The binder covered a surface of a VOC domain-containing protein from Enterocloster bolteae, made up of the loop from D87 to E93, strand residues including N13, I54, W95, H97, R101 and V103, and E82 on a helix. The 64-residue minibinder met it with helix 2, helix 4 and the loop-rich stretch between them. Nothing was measured in a lab: every structure and outcome was a computed prediction.

Target: MKEGSGLHHVALNVPDINKKMNLFKNVFGMAVTEIDGPDECPRQVWFDGGIQLISHPEDKGCSIAHIALTSRELKNYVTASEEFGADTLPRGENWLHFPDRLVIELMCEAENRSEVKSGQ

Starting binder and first parent sequence: QYRKLSEAELDAVARDPEFVAWMRRRYGSGLAHLFSPEAAKHYPPEGLQKVYNRYRRDLEAAAQ

Folding the sequences together gives this model.
């Protein structure tokens, strides 16, 4: 039985979200599971392969925005992360910003994975 | 040291352009999706209050 966190998804800032959607759909064979924003110009897109894309045209390159980890007990990880130097972000106490700008989204593991909601 | 804001006051803070700009500078522009008006609809009051208190401390430190 696994007692630590697991990887749920990686969120990428991308300059041209439509182009990157086509990359993950057509080259890497991932299916879109959720879209935030208009279909033709999304703000964010999630894929079943553990990739989240975030429209970020301010930069020309791609970068990691955050990494989402699953956890059975969010409060214990939050407390320990704060002792490790993390600040919580306003989106929720499960959003941890470390001093070196690593960002972790903690997601609660549920008995039914279809009930788990991806954060932003 | 900082008083607890009402939910109405916190809603105004979340939309305050200077506070949003401060968050983008403090935590990085790569997190803009977490500071958008859409994201702000889901801010828990306690979480937002905690970050707002940090903003107020930074303003005080800059004024000294």
């Amino acid at each position: 039985m696994k007692e630590g966190s697991g990887l749920h998804h990686v969120a990428l800032n991308v300059p041209d979200i439509n182009k990157k959607m086509n990359l993950f759909k057509n080259v890497f064979g991932m299916a879109v599971t959720e879209i935030d924003g208009p279909d033709e110009c999304p703000r964010q897109v999630w894929f079943d392969g553990g990739i989240q894309l975030i429209s970020h045209p301010e930069d020309k390159g791609c970068s990691i925005a955050h990494i989402a980890l699953t956890s059975r007990e969010l409060k214990n990880y939050v407390t320990a992360s704060e002792e490790f130097g993390a600040d919580t972000l306003p989106r929720g106490e499960n959003w941890l910003h470390f001093p070196d700008r690593l960002v972790i989204e903690l997601m609660c593991e549920a008995e039914n994975r279809s009930e788990v909601k991806s954060g932003q | 040291q900082y008083r607890k804001l009402s939910e109405a006051e916190l809603d105004a803070v979340a939309r305050d352009p200077e506070f949003v700009a401060w968050m983008r500078r403090r935590y990085g522009s790569g997190l803009a999706h977490l500071f958008s008006p859409e994201a702000a609809k889901h801010y828990p009051p306690e979480g937002l209050q905690k970050v707002y208190n940090r903003y107020r401390r930074d303003l005080e430190a800059a004024a000294q």

Each candidate was compared with the parent sequence, the best design up to that point. All changes were made in the binder.

## Candidate 1

With Y27→W, E38→N and K50→Y, the binder was expected to bind far less tightly. No reliable complex emerged. In the parent, Y27 on helix 2 lay against target L89 and H97, K50 on helix 4 formed a salt bridge with target E82, and E38 on helix 3 only grazed the target. Tryptophan may have been too bulky, and tyrosine could not replace lysine's charge, but the effects were not separated.

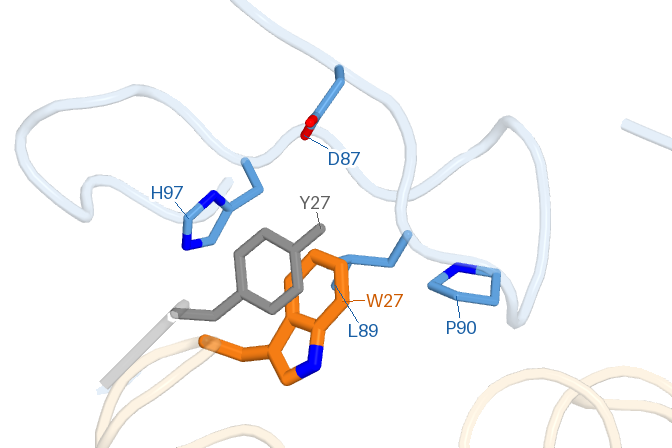
Y27→W beside target D87, L89, P90 and H97, with the old side chain gray, the new one orange and target residues blue. Here and below, any dashes link polar atoms that lie close in one sampled model; the discussion ignores those that don't recur across predictions.

## Candidate 2

Checked in silico, M23→L, R25→Q and H33→L looked like a major downgrade. The binder had no dependable placement. On helix 2, M23 had touched target P90 and R25 had made a backbone hydrogen bond to target R101, while loop residue H33 had rested on target I54. Any of the three changes could have been responsible.

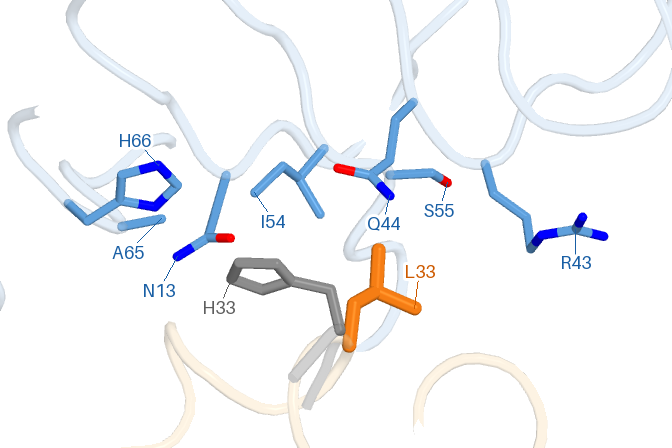
H33→L among target residues including Q44, I54, A65 and H66.

## Candidate 3

Once F35→L and V51→T were adopted, the binder was predicted to hold the target more tightly. Loop residue L35 still covered target P90. On helix 4, T51 kept valine's contact with P90 but left L89. Binder Y27 gained packing and a hydrogen bond with target D87, and binder L34 reached target R91, although binder R24 lost its salt bridge to target E58. The smaller leucine or more polar threonine may have let the binder settle differently. Both changes were carried forward.

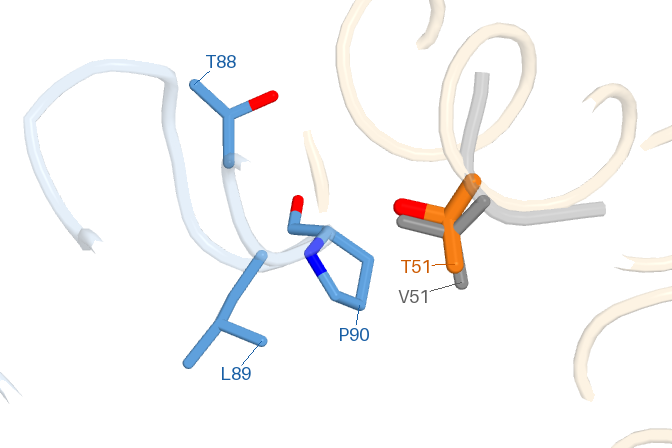
V51→T beside target T88, L89 and P90.

## Candidate 4

With Y27→Q, H42→Y and R54→S in place, the binder fell far short of the parent sequence in the prediction. No convincing complex formed. H42 on helix 3 had leaned on target R91, and R54 on helix 4 had made a salt bridge to target D87 and hydrogen bonds to T88. Serine lacked that reach and charge, and glutamine lacked Y27's ring, so both partners of D87 were altered at once.

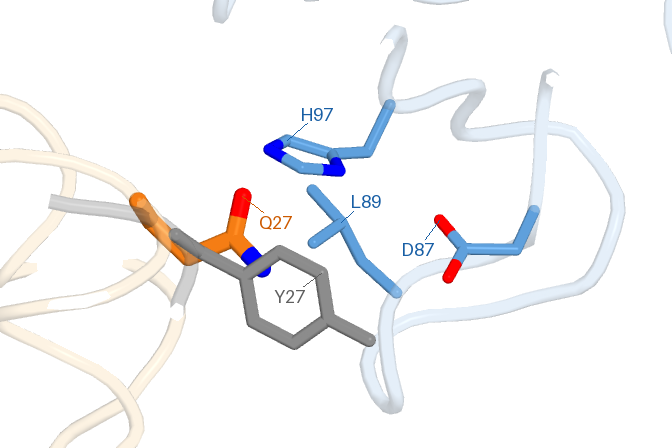
Y27→Q beside target D87, L89 and H97.

## Candidate 5

The model suggested that Y27→Q, G28→E and Y43→L left affinity far lower than before. The binder's position became uncertain. Besides losing the ring at 27, it lost loop residue Y43's ring from target P90 and R91. Glutamate also replaced a loop glycine that skimmed target R101, possibly restricting the backbone there.

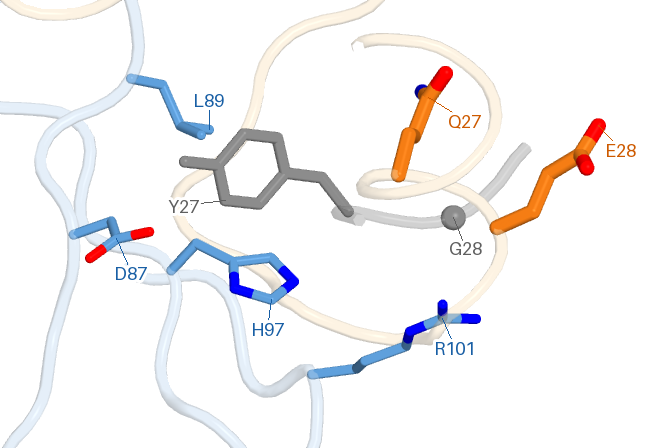
Y27→Q and G28→E, laid onto the earlier design's pose, near target D87, L89, H97 and R101.

## Candidate 6

The short version for R25→E, P44→D and T51→V: likely worse binding. E25 kept the backbone hydrogen bond to target R101. Loop residue D44 left target R91 but made a backbone-to-backbone hydrogen bond with P90, using an amide hydrogen that proline lacks. V51 regained target L89, and binder L48 met P90. However, binder Y43 lost R91 and Y27 lost its contacts with target D87. That mirrored candidate 3, hinting that threonine at 51 helped seat Y27.

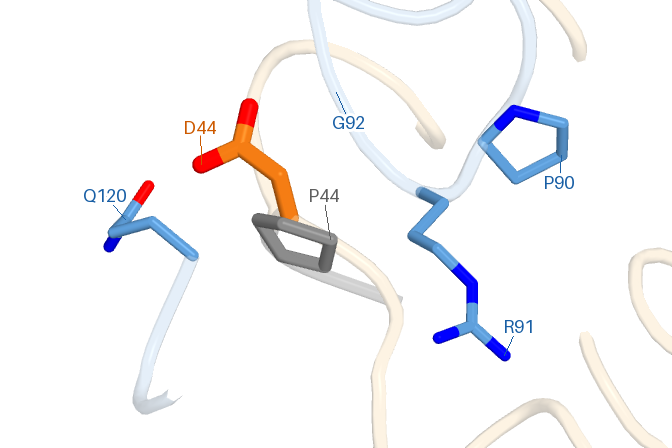
P44→D beside target P90, R91 and G92.

## Candidate 7

With M23→V alone, the binder was expected to bind much more weakly. No trustworthy complex remained. M23 only brushed target P90 in this parent, so its contacts did not explain the drop. Its long, unbranched side chain may have supported the binder's own fold, and valine tends to suit helices poorly.

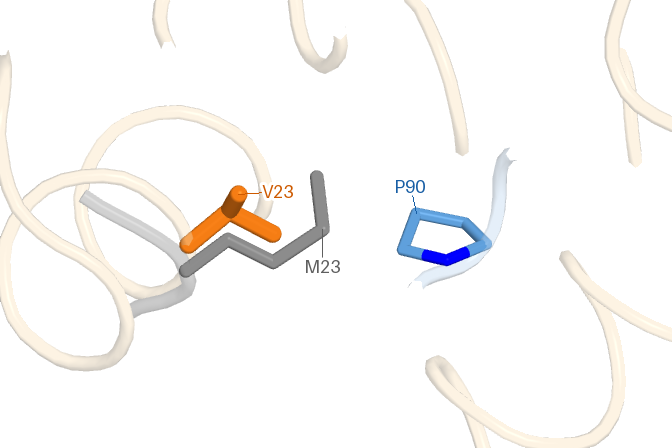
M23→V near target P90.

## Candidate 8

Evaluated computationally, G28→Q with H33→S looked like a steep step down. Q28 gained packing and a hydrogen bond with target R101, but binder R25 lost its backbone bond to that residue, and binder H42 left target R91. H33 had packed against target I54 and H66 and hydrogen-bonded to H66, whereas S33 made no lasting contact. Serine was probably too short to replace the ring, though losing the glycine may also have mattered.

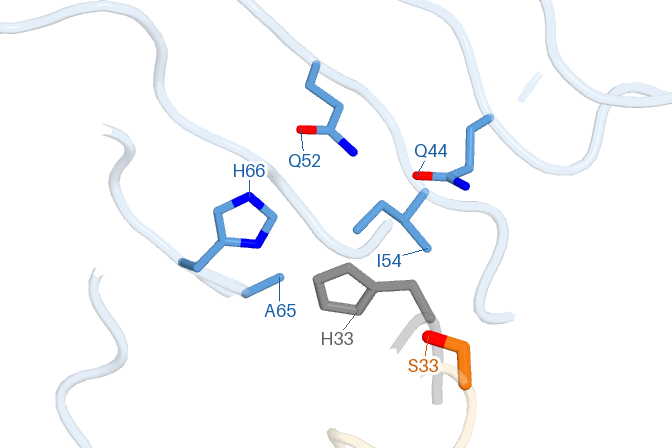
H33→S near target Q44, I54, A65 and H66.

## Candidate 9

After Y43→L, G47→F and T51→M, the binder was modelled to bind far more loosely. It found no reliable position. All three sites bordered target P90, with G47 on helix 4 just skimming it. Larger side chains at 47 and 51 may have crowded the proline, while leucine removed the aromatic cover at 43.

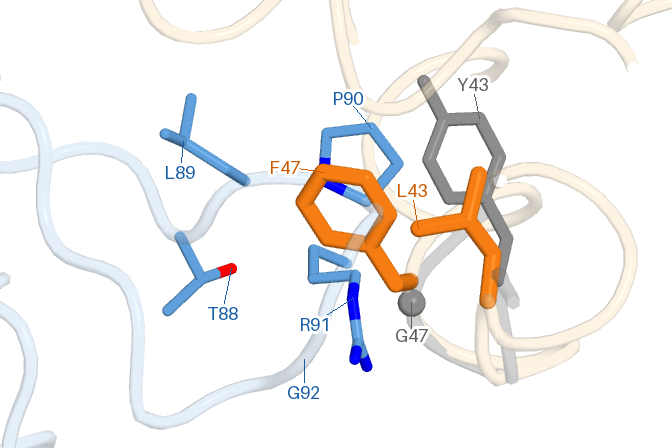
G47→F and Y43→L, laid onto the earlier design's pose, along target T88 to G92.

## Candidate 10

With G47→S in place, the binder was predicted to outperform the parent sequence. Where glycine had hardly made contact, serine packed against target P90 and G92 and hydrogen-bonded to the backbone of E93. Binder P44 lost its contact with target R91. A polar side chain apparently filled a gap and paired with the exposed loop backbone. The change was kept.

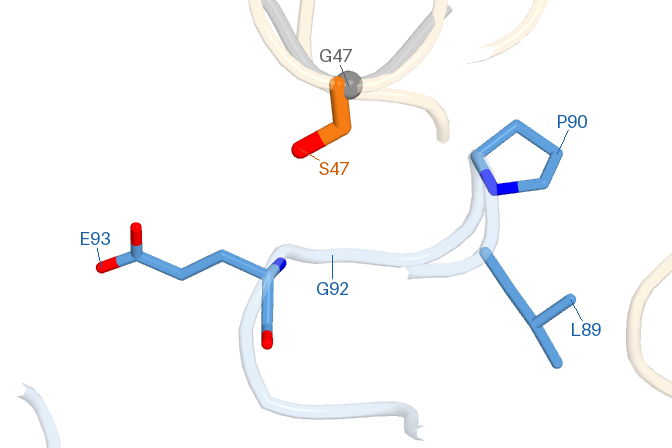
G47→S beside target L89, P90, G92 and E93.

## Candidate 11

The model suggested that R26→K, H42→G and P44→D raised affinity. D44 again bonded backbone to backbone with target P90, giving up packing on G92. Binder L48 reached P90, and binder R54 gained a hydrogen bond to target T88. On helix 2, K26 lost arginine's salt bridge to target D87, and binder positions 34, 42 and 43 all drew away from target R91. A closer fit around P90 may have outweighed those losses, but no change was isolated, and P44→D had also appeared in the weaker candidate 6. All three were carried forward.

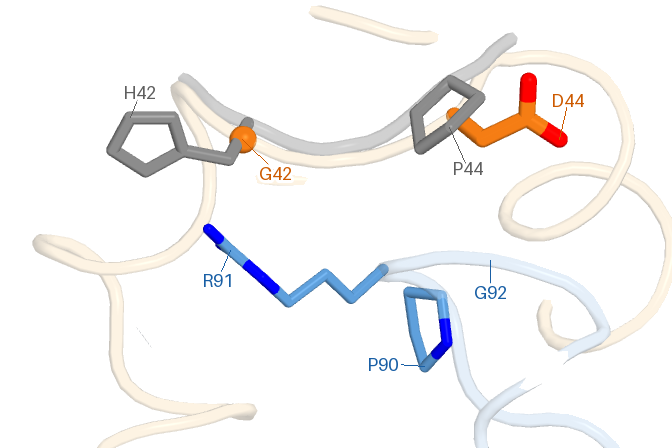
P44→D and H42→G beside target P90, R91 and G92.

## Candidate 12

The short version for G42→Q: likely no change in binding. Glutamine restored packing on target R91, which glycine scarcely reached. Contact with this flexible arginine seemed to add little, and the parent sequence stayed.

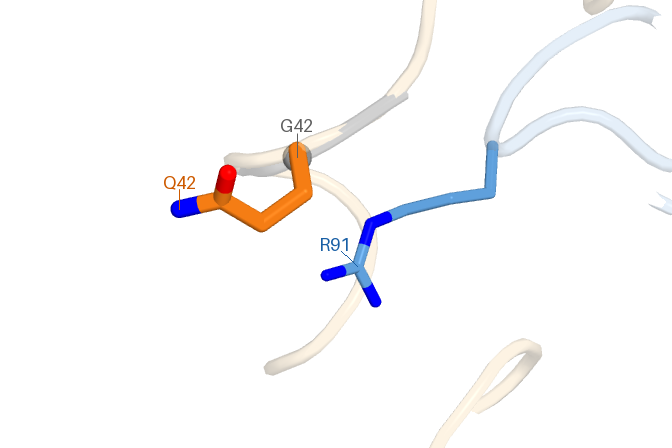
G42→Q beside target R91.

## Candidate 13

With G28→W, K50→A and R54→K, the binder was expected to bind far less tightly. W28 spread over target S63, I64 and R101, but binder R25 lost its backbone bond to R101, as in candidate 8, and Y27 lost target D87. A50 gave up the salt bridge to target E82. K54 still paired with D87 and T88 but lost arginine's bond to the T88 backbone. The new packing apparently could not offset the lost polar contacts.

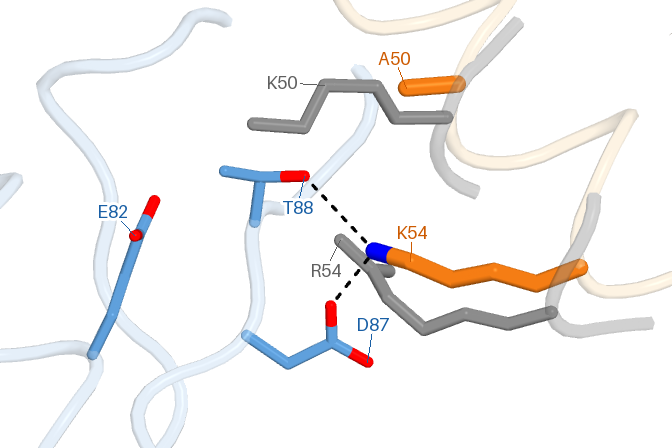
R54→K and K50→A near target E82, D87 and T88.

## Candidate 14

Checked in silico, M23→I, Y27→Q and L48→Y looked like a severe downgrade. No credible complex was obtained. The candidate put another branched residue at 23, removed the ring at 27, and enlarged L48 on helix 4, which had lain against target P90. Each was a plausible cause.

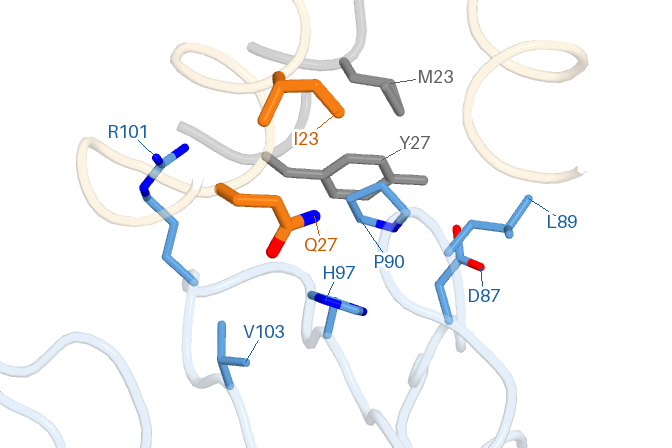
Y27→Q and M23→I among target D87, L89, P90, H97, R101 and V103.

## Candidate 15

Once Y27→K and L34→Y were introduced, the binder was predicted to bind much more loosely. Its placement was again unreliable. Lysine could in principle pair with target D87, but offered no flat face for L89 and H97. Tyrosine may also have fitted poorly where loop residue L34 had rested on target W95.

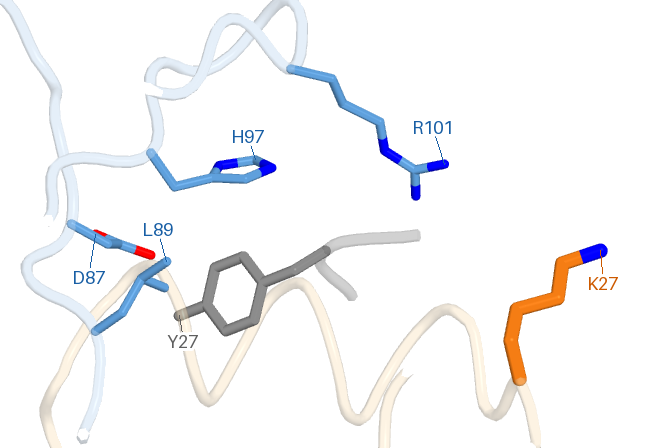
Y27→K, laid onto the earlier design's pose, near target D87, L89, H97 and R101.

## Candidate 16

With S47→Q in place, the binder roughly matched the parent sequence in the prediction. Glutamine kept contact with target P90 and G92, added packing on E93, and traded the hydrogen bond to the E93 backbone for one to T88. The site seemed to accept either polar side chain, and serine was retained.

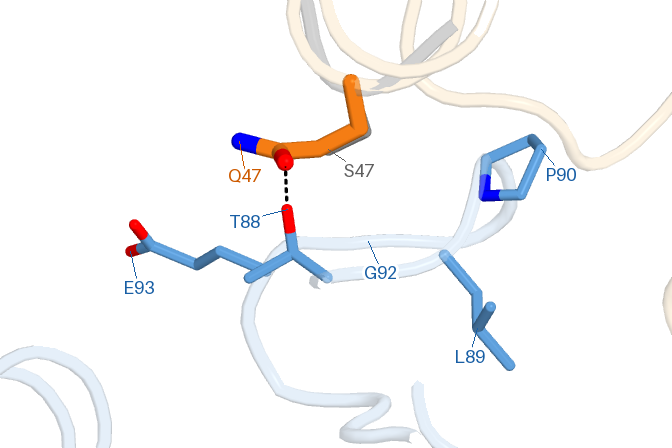
S47→Q beside target T88, P90, G92 and E93.

## What the predictions favored

The best design was candidate 11, carrying R26→K, F35→L, H42→G, P44→D, G47→S and V51→T. It had a confidently modelled interface and was predicted to bind far better than the start.

Final binder: QYRKLSEAELDAVARDPEFVAWMRRKYGSGLAHLLSPEAAKGYDPESLQKTYNRYRRDLEAAAQ

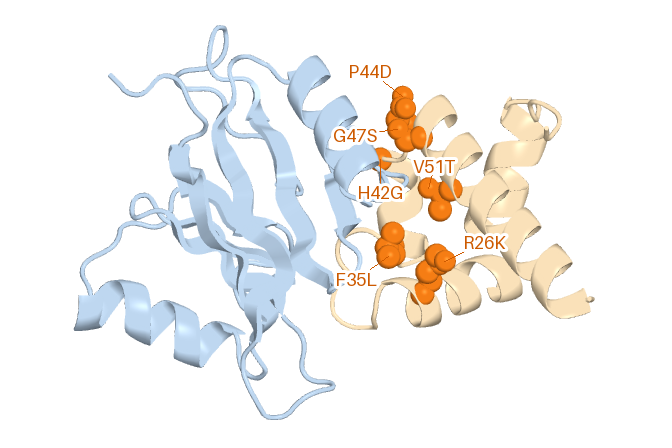
The whole final complex, with the target pale blue, the binder pale orange and side chains that differ from the start as orange spheres.

The predictions favored surrounding target P90 with binder L35, Y43, L48 and T51, a backbone hydrogen bond from position 44, and serine or glutamine at 47. Target D87 was held by Y27, whose ring also covered L89 and H97, and by R54, which also bonded to T88. Binder K50 supplied a positive charge for target E82. On the strands, binder L31 and L34 gave nonpolar cover to V103 and W95, H33 offered a polar ring to I54 and H66, and binder 25 and 30 made backbone bonds to R101 and N13.

The predictions argued against valine at 23, and against replacing Y27, G28, H33, Y43, K50 or R54 or adding aromatic bulk at 47 or 48. Only the valine was tested alone, so the other warnings were less certain. Extra packing on target R91 brought no predicted gain.